# Designing a minibinder against a Pantoea acyl-CoA thioester hydrolase

Target sequence: MFSKSYAVDPQHIDFQGVMDGLFYPFYFEWARHAYFSEEFGINLDQLFELGHMYVVLEYRMKFKKSVHRNETVVITCHVEKHEKPTRVNVVQKMFVDGVIAAEGNFVCTCMIKGRPSIPQVIKNLI

Starting binder: MTEEFEFPGARVTVELLDLDAGDTVEVEYDEDENDVTVTVRGPDFHNADPADVRIRVAFKGES

Co-folded model of the target and the binder:
């Protein structure tokens, strides 16, 4: 399963020593964008230049435990089929020392000339 | 706009920082698992931008 590791940035830690919830989605996003690039060859900046707009239609995050200063998060990524054929679920889990701290489910599509679509390389996998 | 939620095992604050398109936010708490689920949805095909919503979860009993 694809994964990426990130050392927790000290600036994301609040005065109580835990990661501010504002930053969890950025860590998920960084891992998700790396996943698209490394597993599918999909570069979102290049898609945008072609008039293809990547869109997160909704997301769900589940917080299970705090992330602390000096920790490293490991974020896993995989795709799952959505009920609507023009959408995909990107499923992510955030681990600290092998213990799950958070989960994320991001419902994504790509808008091409106002119409939703999924890149063929992703369609072939789900 | 800021909403606060007090649960047996967690306090949750949701702050809408820059809500351009009428994003909706839902918060759920699971007492058995002591976890918090936040769902953010943009209208139609508008992007649900994480930078528009600040979520703070403070778990009780963590040190």
């Amino acid at each position: 399963m694809f994964s990426k590791s990130y050392a927790v940035d000290p600036q994301h830690i609040d005065f109580q020593g835990v990661m501010d919830g504002l930053f969890y989605p950025f860590y998920f996003e960084w891992a998700r964008h790396a996943y698209f690039s490394e597993e599918f060859g999909i570069n979102l900046d290049q898609l945008f230049e072609l008039g293809h707009m990547y869109v997160v239609l909704e997301y769900r995050m589940k917080f299970k435990k705090s992330v602390h200063r000096n920790e490293t998060v490991v974020i896993t990524c995989h795709v799952e089929k959505h009920e609507k054929p023009t959408r995909v679920n990107v499923v992510q889990k955030m681990f600290v020392d092998g213990v799950i701290a958070a989960e994320g489910n991001f419902v994504c599509t790509c808008m091409i000339k106002g119409r939703p679509s999924i890149p063929q390389v992703i369609k072939n996998l789900i | 706009m800021t909403e606060e939620f007090e649960f047996p095992g967690a306090r949750v604050t949701v702050e809408l920082l820059d809500l351009d398109a009428g994003d909706t936010v839902e918060v759920e708490y699971d007492e058995d698992e002591n976890d918090v689920t936040v769902t953010v949805r943009g209208p139609d095909f508008h992007n649900a931008d994480p930078a528009d919503v600040r979520i703070r979860v403070a778990f009780k009993g963590e040190s």

All structures and binding effects here are computed rather than measured, so experiments might disagree.

## Mutant 1

Binder Val38, in strand 4, pairs backbones with target Met61 and packs against target Phe63. What follows from swapping Val38 to Asp?

Prediction: The swap is predicted to impair binding severely and is discarded. No reliable complex emerges, probably because a charge suits neither the aromatic neighbor nor the strand pairing.

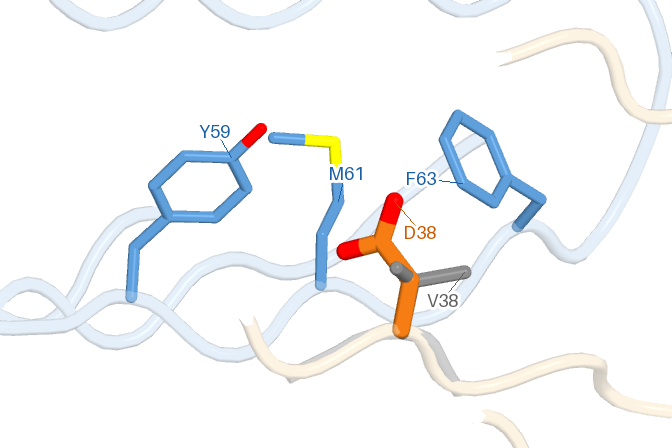
Binder Val38 to Asp near target Tyr59, Met61 and Phe63, with the old side chain gray, the new orange and the target's residues blue. Dashes in these pictures mark polar contacts in a single prediction; the text counts only contacts that most of the models share.

## Mutant 2

Binder loop residue His46 only grazes target Val55, Val56 and Leu57. Does His46 to Thr matter?

Prediction: Predicted affinity is higher, and this becomes the parent sequence. Threonine makes equally faint contact, but binder Pro50 now reaches target Phe26, suggesting an effect on loop shape.

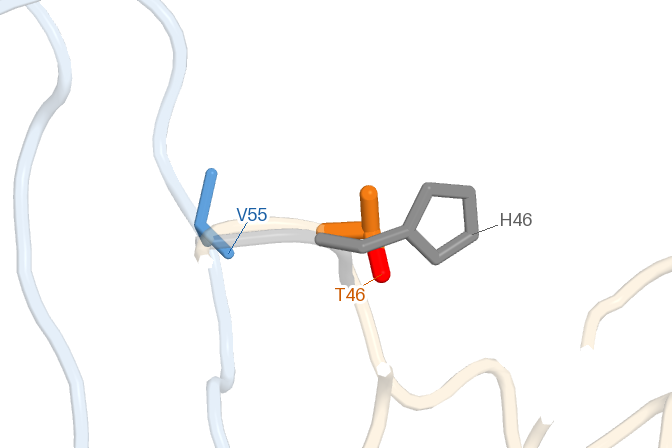
Binder His46 to Thr beside target Val55.

## Mutant 3

In the same binder loop, Ala48 pairs backbones with target Val56 and touches Tyr59, while Ala51 skims target Phe26. How do Ala48 to Ile and Ala51 to Arg fare?

Prediction: The mutant is expected to be a stronger binder, and both swaps are kept. Ile48 adds packing against target Leu57 and Glu58, and Arg51 lies against target Phe26. Either longer side chain may help by covering more surface.

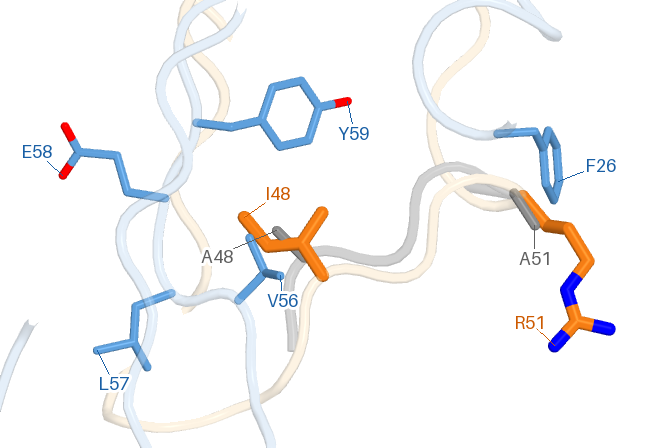
Binder Ala48 to Ile and Ala51 to Arg with target Phe26 and Val56 through Tyr59.

## Mutant 4

Binder Pro50 rests on target Pro25 and Phe26; binder Glu6 and Gly61 make no lasting contact. What about Glu6 to Asp, Pro50 to Asn and Gly61 to Ser?

Prediction: The trio is predicted to improve binding and carries forward. Asn50 retains the packing and hydrogen-bonds to target Glu29 and the Pro25 backbone. These bonds plausibly help, though no swap is tested alone.

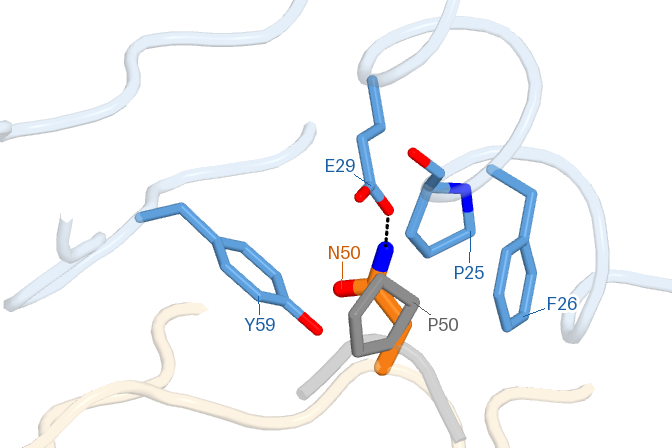
Binder Pro50 to Asn with target Pro25, Phe26, Glu29 and Tyr59.

## Mutant 5

Binder Thr13, in strand 2, has no steady contact with the target. What does Thr13 to Ser do?

Prediction: It is predicted to be deleterious and is dropped. Serine makes no contact either, yet binder Val38 slips off target Phe63. Its weaker strand preference may affect the fold.

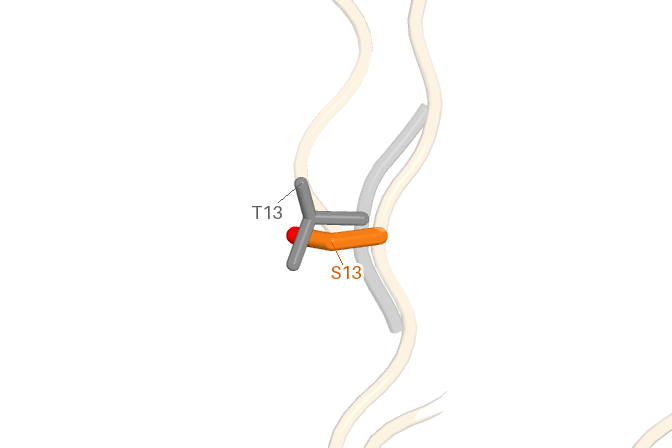
Binder Thr13 to Ser, with no target residue near enough to draw.

## Mutant 6

Binder Thr2, Leu16 and Ala58, in strands 1, 2 and 5, lack steady target contacts. How do Thr2 to Ile, Leu16 to Tyr and Ala58 to Leu compare?

Prediction: The mutant is superior by the score and becomes the parent sequence. Leu58 merely brushes target Gln16, and hydrogen bonds to the backbones of target Leu22 and Pro25 disappear, so the contacts leave the gain unexplained.

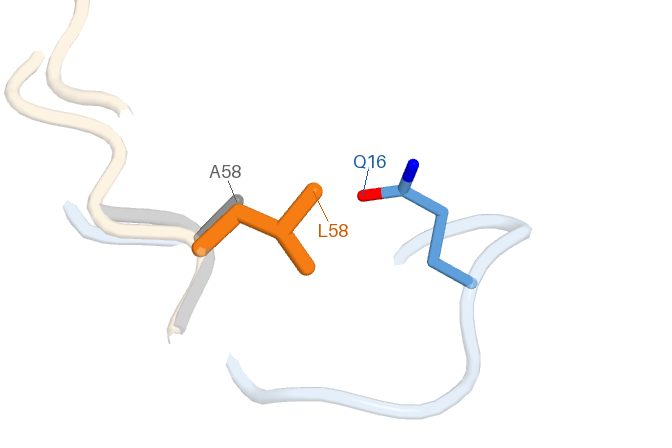
Binder Ala58 to Leu near target Gln16.

## Mutant 7

Binder Thr37 touches target Arg60, binder Val38 meets target Phe63, and binder Phe59, in strand 5, covers target Phe63, Lys64 and Lys65. What results from Thr37 to Val, Val38 to Thr and Phe59 to Arg?

Prediction: The combination is predicted to be neutral, so the parent sequence stays. Thr38 and Arg59 give up packing on target Phe63. In possible compensation, Arg59 hydrogen-bonds to the target backbone at Phe63 and Lys64, Val37 reaches target Lys62, and binder Val36 picks up Phe63.

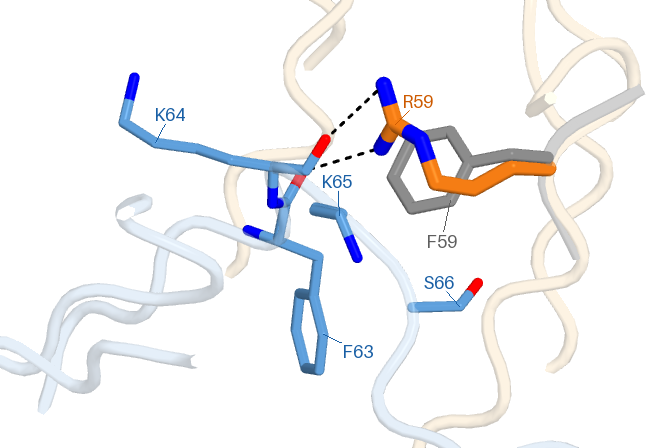
Binder Phe59 to Arg with target Phe63 through Ser66.

## Mutant 8

Binder Phe59 still lies across target Phe63, Lys64 and Lys65. What is the effect of Phe59 to Tyr alone?

Prediction: Predicted affinity is far lower, and the swap is rejected. Tyrosine trades packing on target Phe63 for a hydrogen bond to its backbone, and binder Arg51 leaves target Phe26. Arginine makes a similar trade in mutant 7, so that exchange hardly explains the size of the drop.

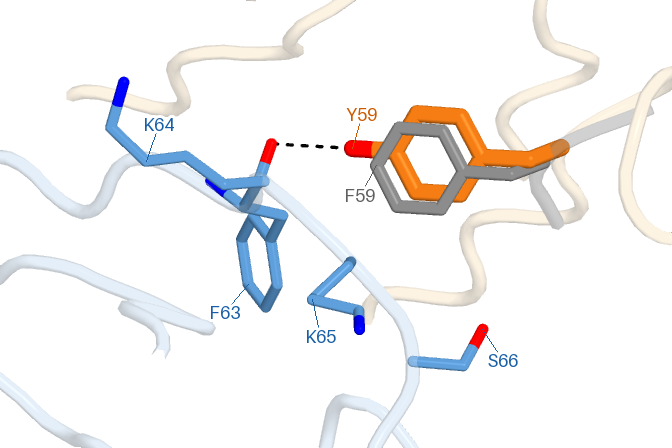
Binder Phe59 to Tyr with target Phe63 through Ser66.

## Mutant 9

In the binder loop, Phe45 packs against target Leu57, Met111 and Pro116, Thr46 grazes target Val56 and Leu57, and Asn50 contacts target Pro25, Phe26 and Glu29. What about Phe45 to Tyr, Thr46 to Ser and Asn50 to Pro?

Prediction: A weaker binder is expected, and none is kept. Tyr45 adds a hydrogen bond to target Thr86, while Pro50 exchanges target Phe26 and Glu29 for Tyr59 and Phe106. Losing the asparagine's contacts may contribute.

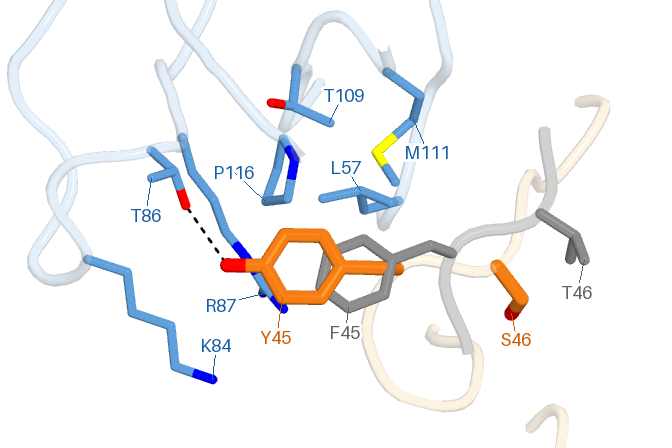
Binder Phe45 to Tyr and Thr46 to Ser near target Leu57, Thr86, Met111 and Pro116.

## Mutant 10

Binder Ile48 spans target Leu57, Glu58 and Tyr59. Binder Arg54, in strand 5, forms a salt bridge with target Asp20 and touches Leu22. How do Ile48 to Met and Arg54 to Met fare?

Prediction: The pair is predicted to be strongly deleterious and is discarded. Met48 loses target Glu58, and uncharged Met54 cannot bridge to target Asp20. Either loss could be responsible.

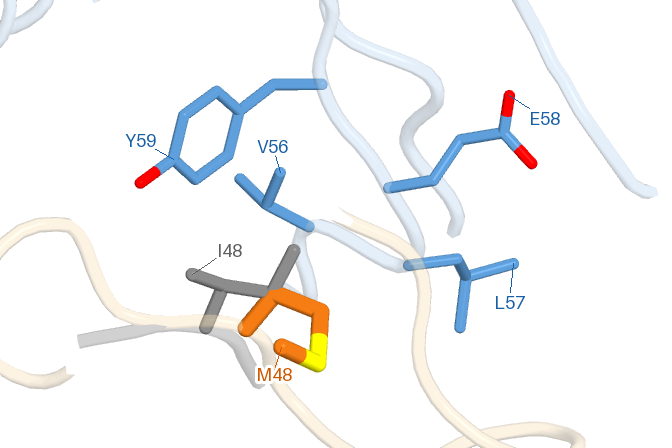
Binder Ile48 to Met with target Val56 through Tyr59.

## Mutant 11

Binder Phe45 occupies its hydrophobic patch, binder Asn47 touches target Val55 and hydrogen-bonds to the Val56 backbone, and binder Arg51 rests on target Phe26. What follows from Phe45 to Tyr, Asn47 to His and Arg51 to Ala?

Prediction: This mutant is inferior by the score and is set aside. Tyr45 and His47 preserve their predecessors' contacts, but Ala51 scarcely reaches target Phe26. That lost packing is one candidate cause; Tyr45, shared with mutant 9, is another.

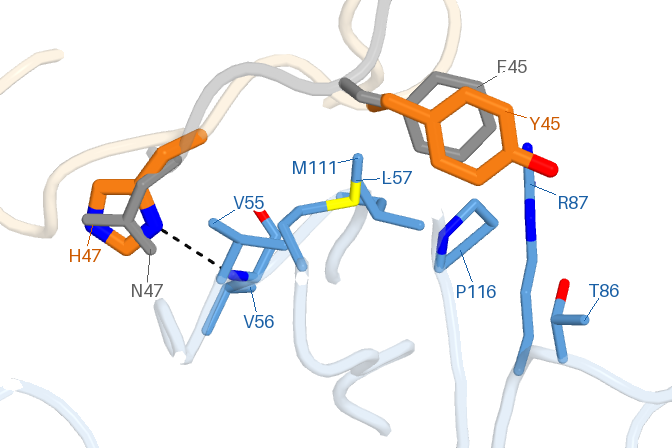
Binder Phe45 to Tyr and Asn47 to His near target Val55, Val56, Leu57, Met111 and Pro116.

## Mutant 12

Binder Asn47 bonds to the target Val56 backbone, and binder Arg54 pairs with target Asp20. What do Asn47 to Gln and Arg54 to His do?

Prediction: They are predicted to impair binding, leaving the parent sequence unchanged. Gln47 loses the backbone bond, perhaps through its extra length. His54 replaces the salt bridge with a hydrogen bond that is probably weaker.

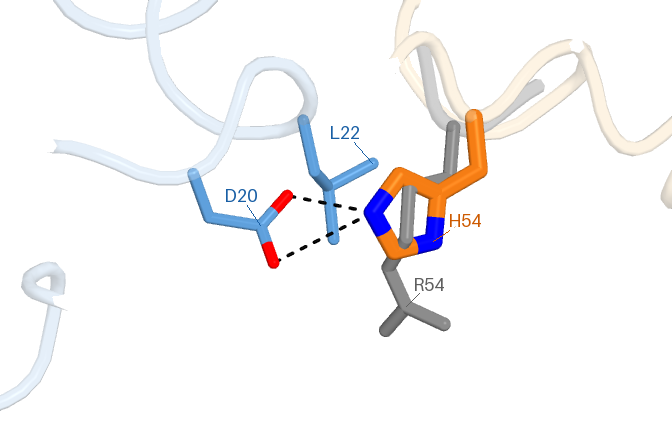
Binder Arg54 to His with target Asp20 and Leu22.

## Mutant 13

Binder Val38 meets target Phe63, binder Ile48 spans target Leu57 through Tyr59, and binder Glu62, near the chain's end, hydrogen-bonds to target Ser66. What about Val38 to Arg, Ile48 to Val and Glu62 to Gln?

Prediction: A much weaker binder is expected, so all are dropped. No dependable binding arrangement appears. Charge at position 38 is a suspect, as in mutant 1, though the other swaps may contribute.

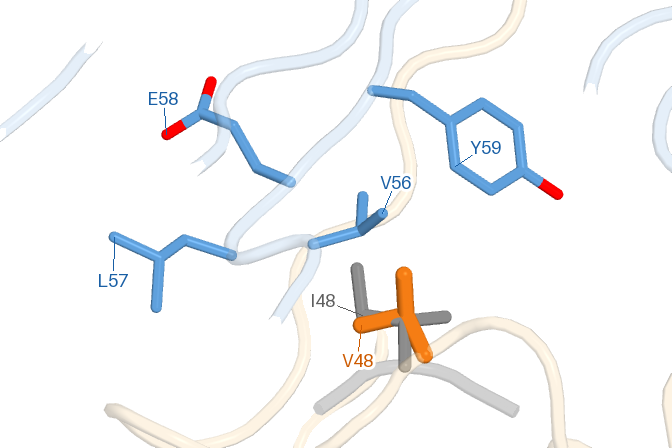
Binder Ile48 to Val with target Val56 through Tyr59.

## Mutant 14

Binder Val38 and Phe59 both touch target Phe63, and binder Arg41, in strand 4, forms a salt bridge with target Glu58. How do Val38 to Ala, Arg41 to Leu and Phe59 to Lys compare?

Prediction: Predicted affinity falls steeply, and the mutant is rejected. The model cannot place it reliably, perhaps because two hydrophobic groups and a charge partner are removed at once.

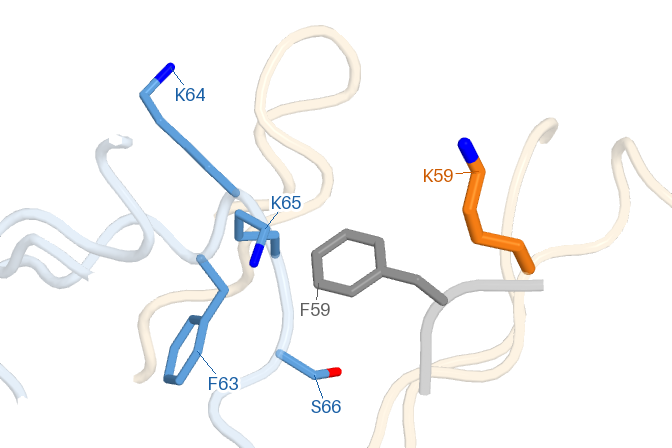
Binder Phe59 to Lys, overlaid on the parent sequence's pose, with target Phe63 through Ser66.

## Mutant 15

Binder Val40, in strand 4, pairs with and packs against target Tyr59, while binder Asn47 and Ile48 both bond to the target Val56 backbone. What results from Val40 to Phe, Asn47 to Glu and Ile48 to Phe?

Prediction: The mutant is far inferior by the score and is not kept. Phe40 additionally reaches target Met61, but both bonds to target Val56 vanish, and Phe48 packs only against target Tyr59. The bulkier residues may displace the loop.

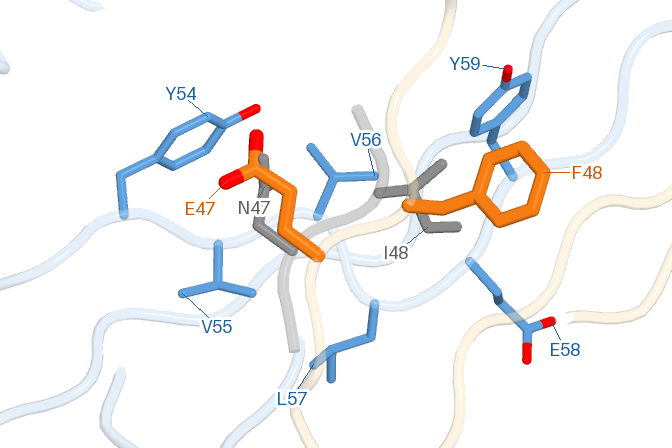
Binder Ile48 to Phe and Asn47 to Glu with target Tyr54 through Tyr59.

## Mutant 16

Binder Val53, in strand 5, skims target Leu22 and Tyr59, binder Arg54 bridges to target Asp20, and binder Glu62 holds target Ser66. What about Val53 to Ala, Arg54 to Lys and Glu62 to Gln?

Prediction: These swaps are predicted to impair binding greatly and are discarded. Lys54 keeps the salt bridge, but Gln62 loses steady contact with the target. That release, or a strand loosened by Ala53, may account for the decline.

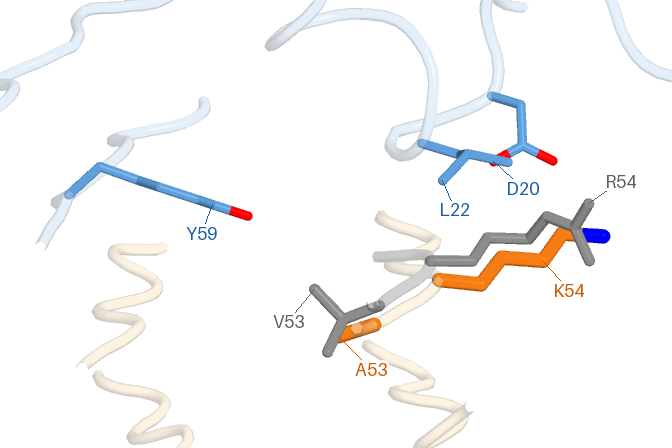
Binder Arg54 to Lys and Val53 to Ala with target Asp20, Leu22 and Tyr59.

## Mutant 17

Binder Gly42 pairs backbones with target Leu57, binder Arg51 rests on target Phe26, and binder Glu62 bonds to both side chain and backbone of target Ser66. How do Gly42 to His, Arg51 to Asp and Glu62 to Asp fare?

Prediction: Predicted affinity is lower, so the parent sequence stands. His42 keeps the pairing, but Asp51 loses contact and Asp62 retains only the side-chain bond to target Ser66. Both aspartates may be too short.

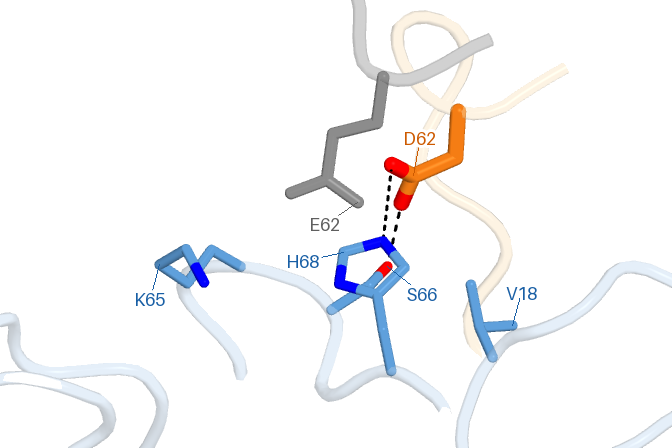
Binder Glu62 to Asp with target Val18, Lys65, Ser66 and His68.

## What the predictions favor

The best design is mutant 6, which includes the swaps from mutants 2, 3 and 4 and is expected to be a much stronger binder than the start.

Final binder: MIEEFDFPGARVTVEYLDLDAGDTVEVEYDEDENDVTVTVRGPDFTNIDNRDVRIRVLFKSES

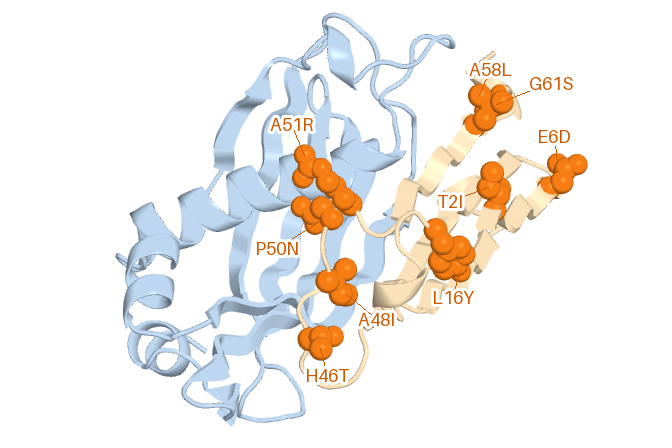
The final complex, with the target pale blue, the binder pale orange and side chains changed from the start as orange spheres.

The predictions favor a binder strand whose residues 36, 38, 40 and 42 pair with target Phe63, Met61, Tyr59 and Leu57. Binder position 38 appears to need a beta-branched, uncharged side chain: valine suits it, threonine is tolerated in one combination, and every mutant with aspartate, arginine or alanine there loses a reliable pose.

In the binder loop, the favored set is aromatic Phe45 on the target's Leu57, Met111 and Pro116 patch, Thr46, short polar Asn47 and branched Ile48 along target Val56, Asn50 near target Glu29, and long Arg51 over target Phe26. Binder Phe59 covers target Phe63 and the following lysines. Around this core, binder Asp35, Arg41 and Arg54 offer complementary charges to target Lys64, Glu58 and Asp20, and binder Glu62 reaches target Ser66.

Many of these preferences come from combined swaps and remain tentative. The clearest things to avoid in the binder, each isolated in a prediction, are aspartate at 38, tyrosine at 59 and, less severely, serine at 13.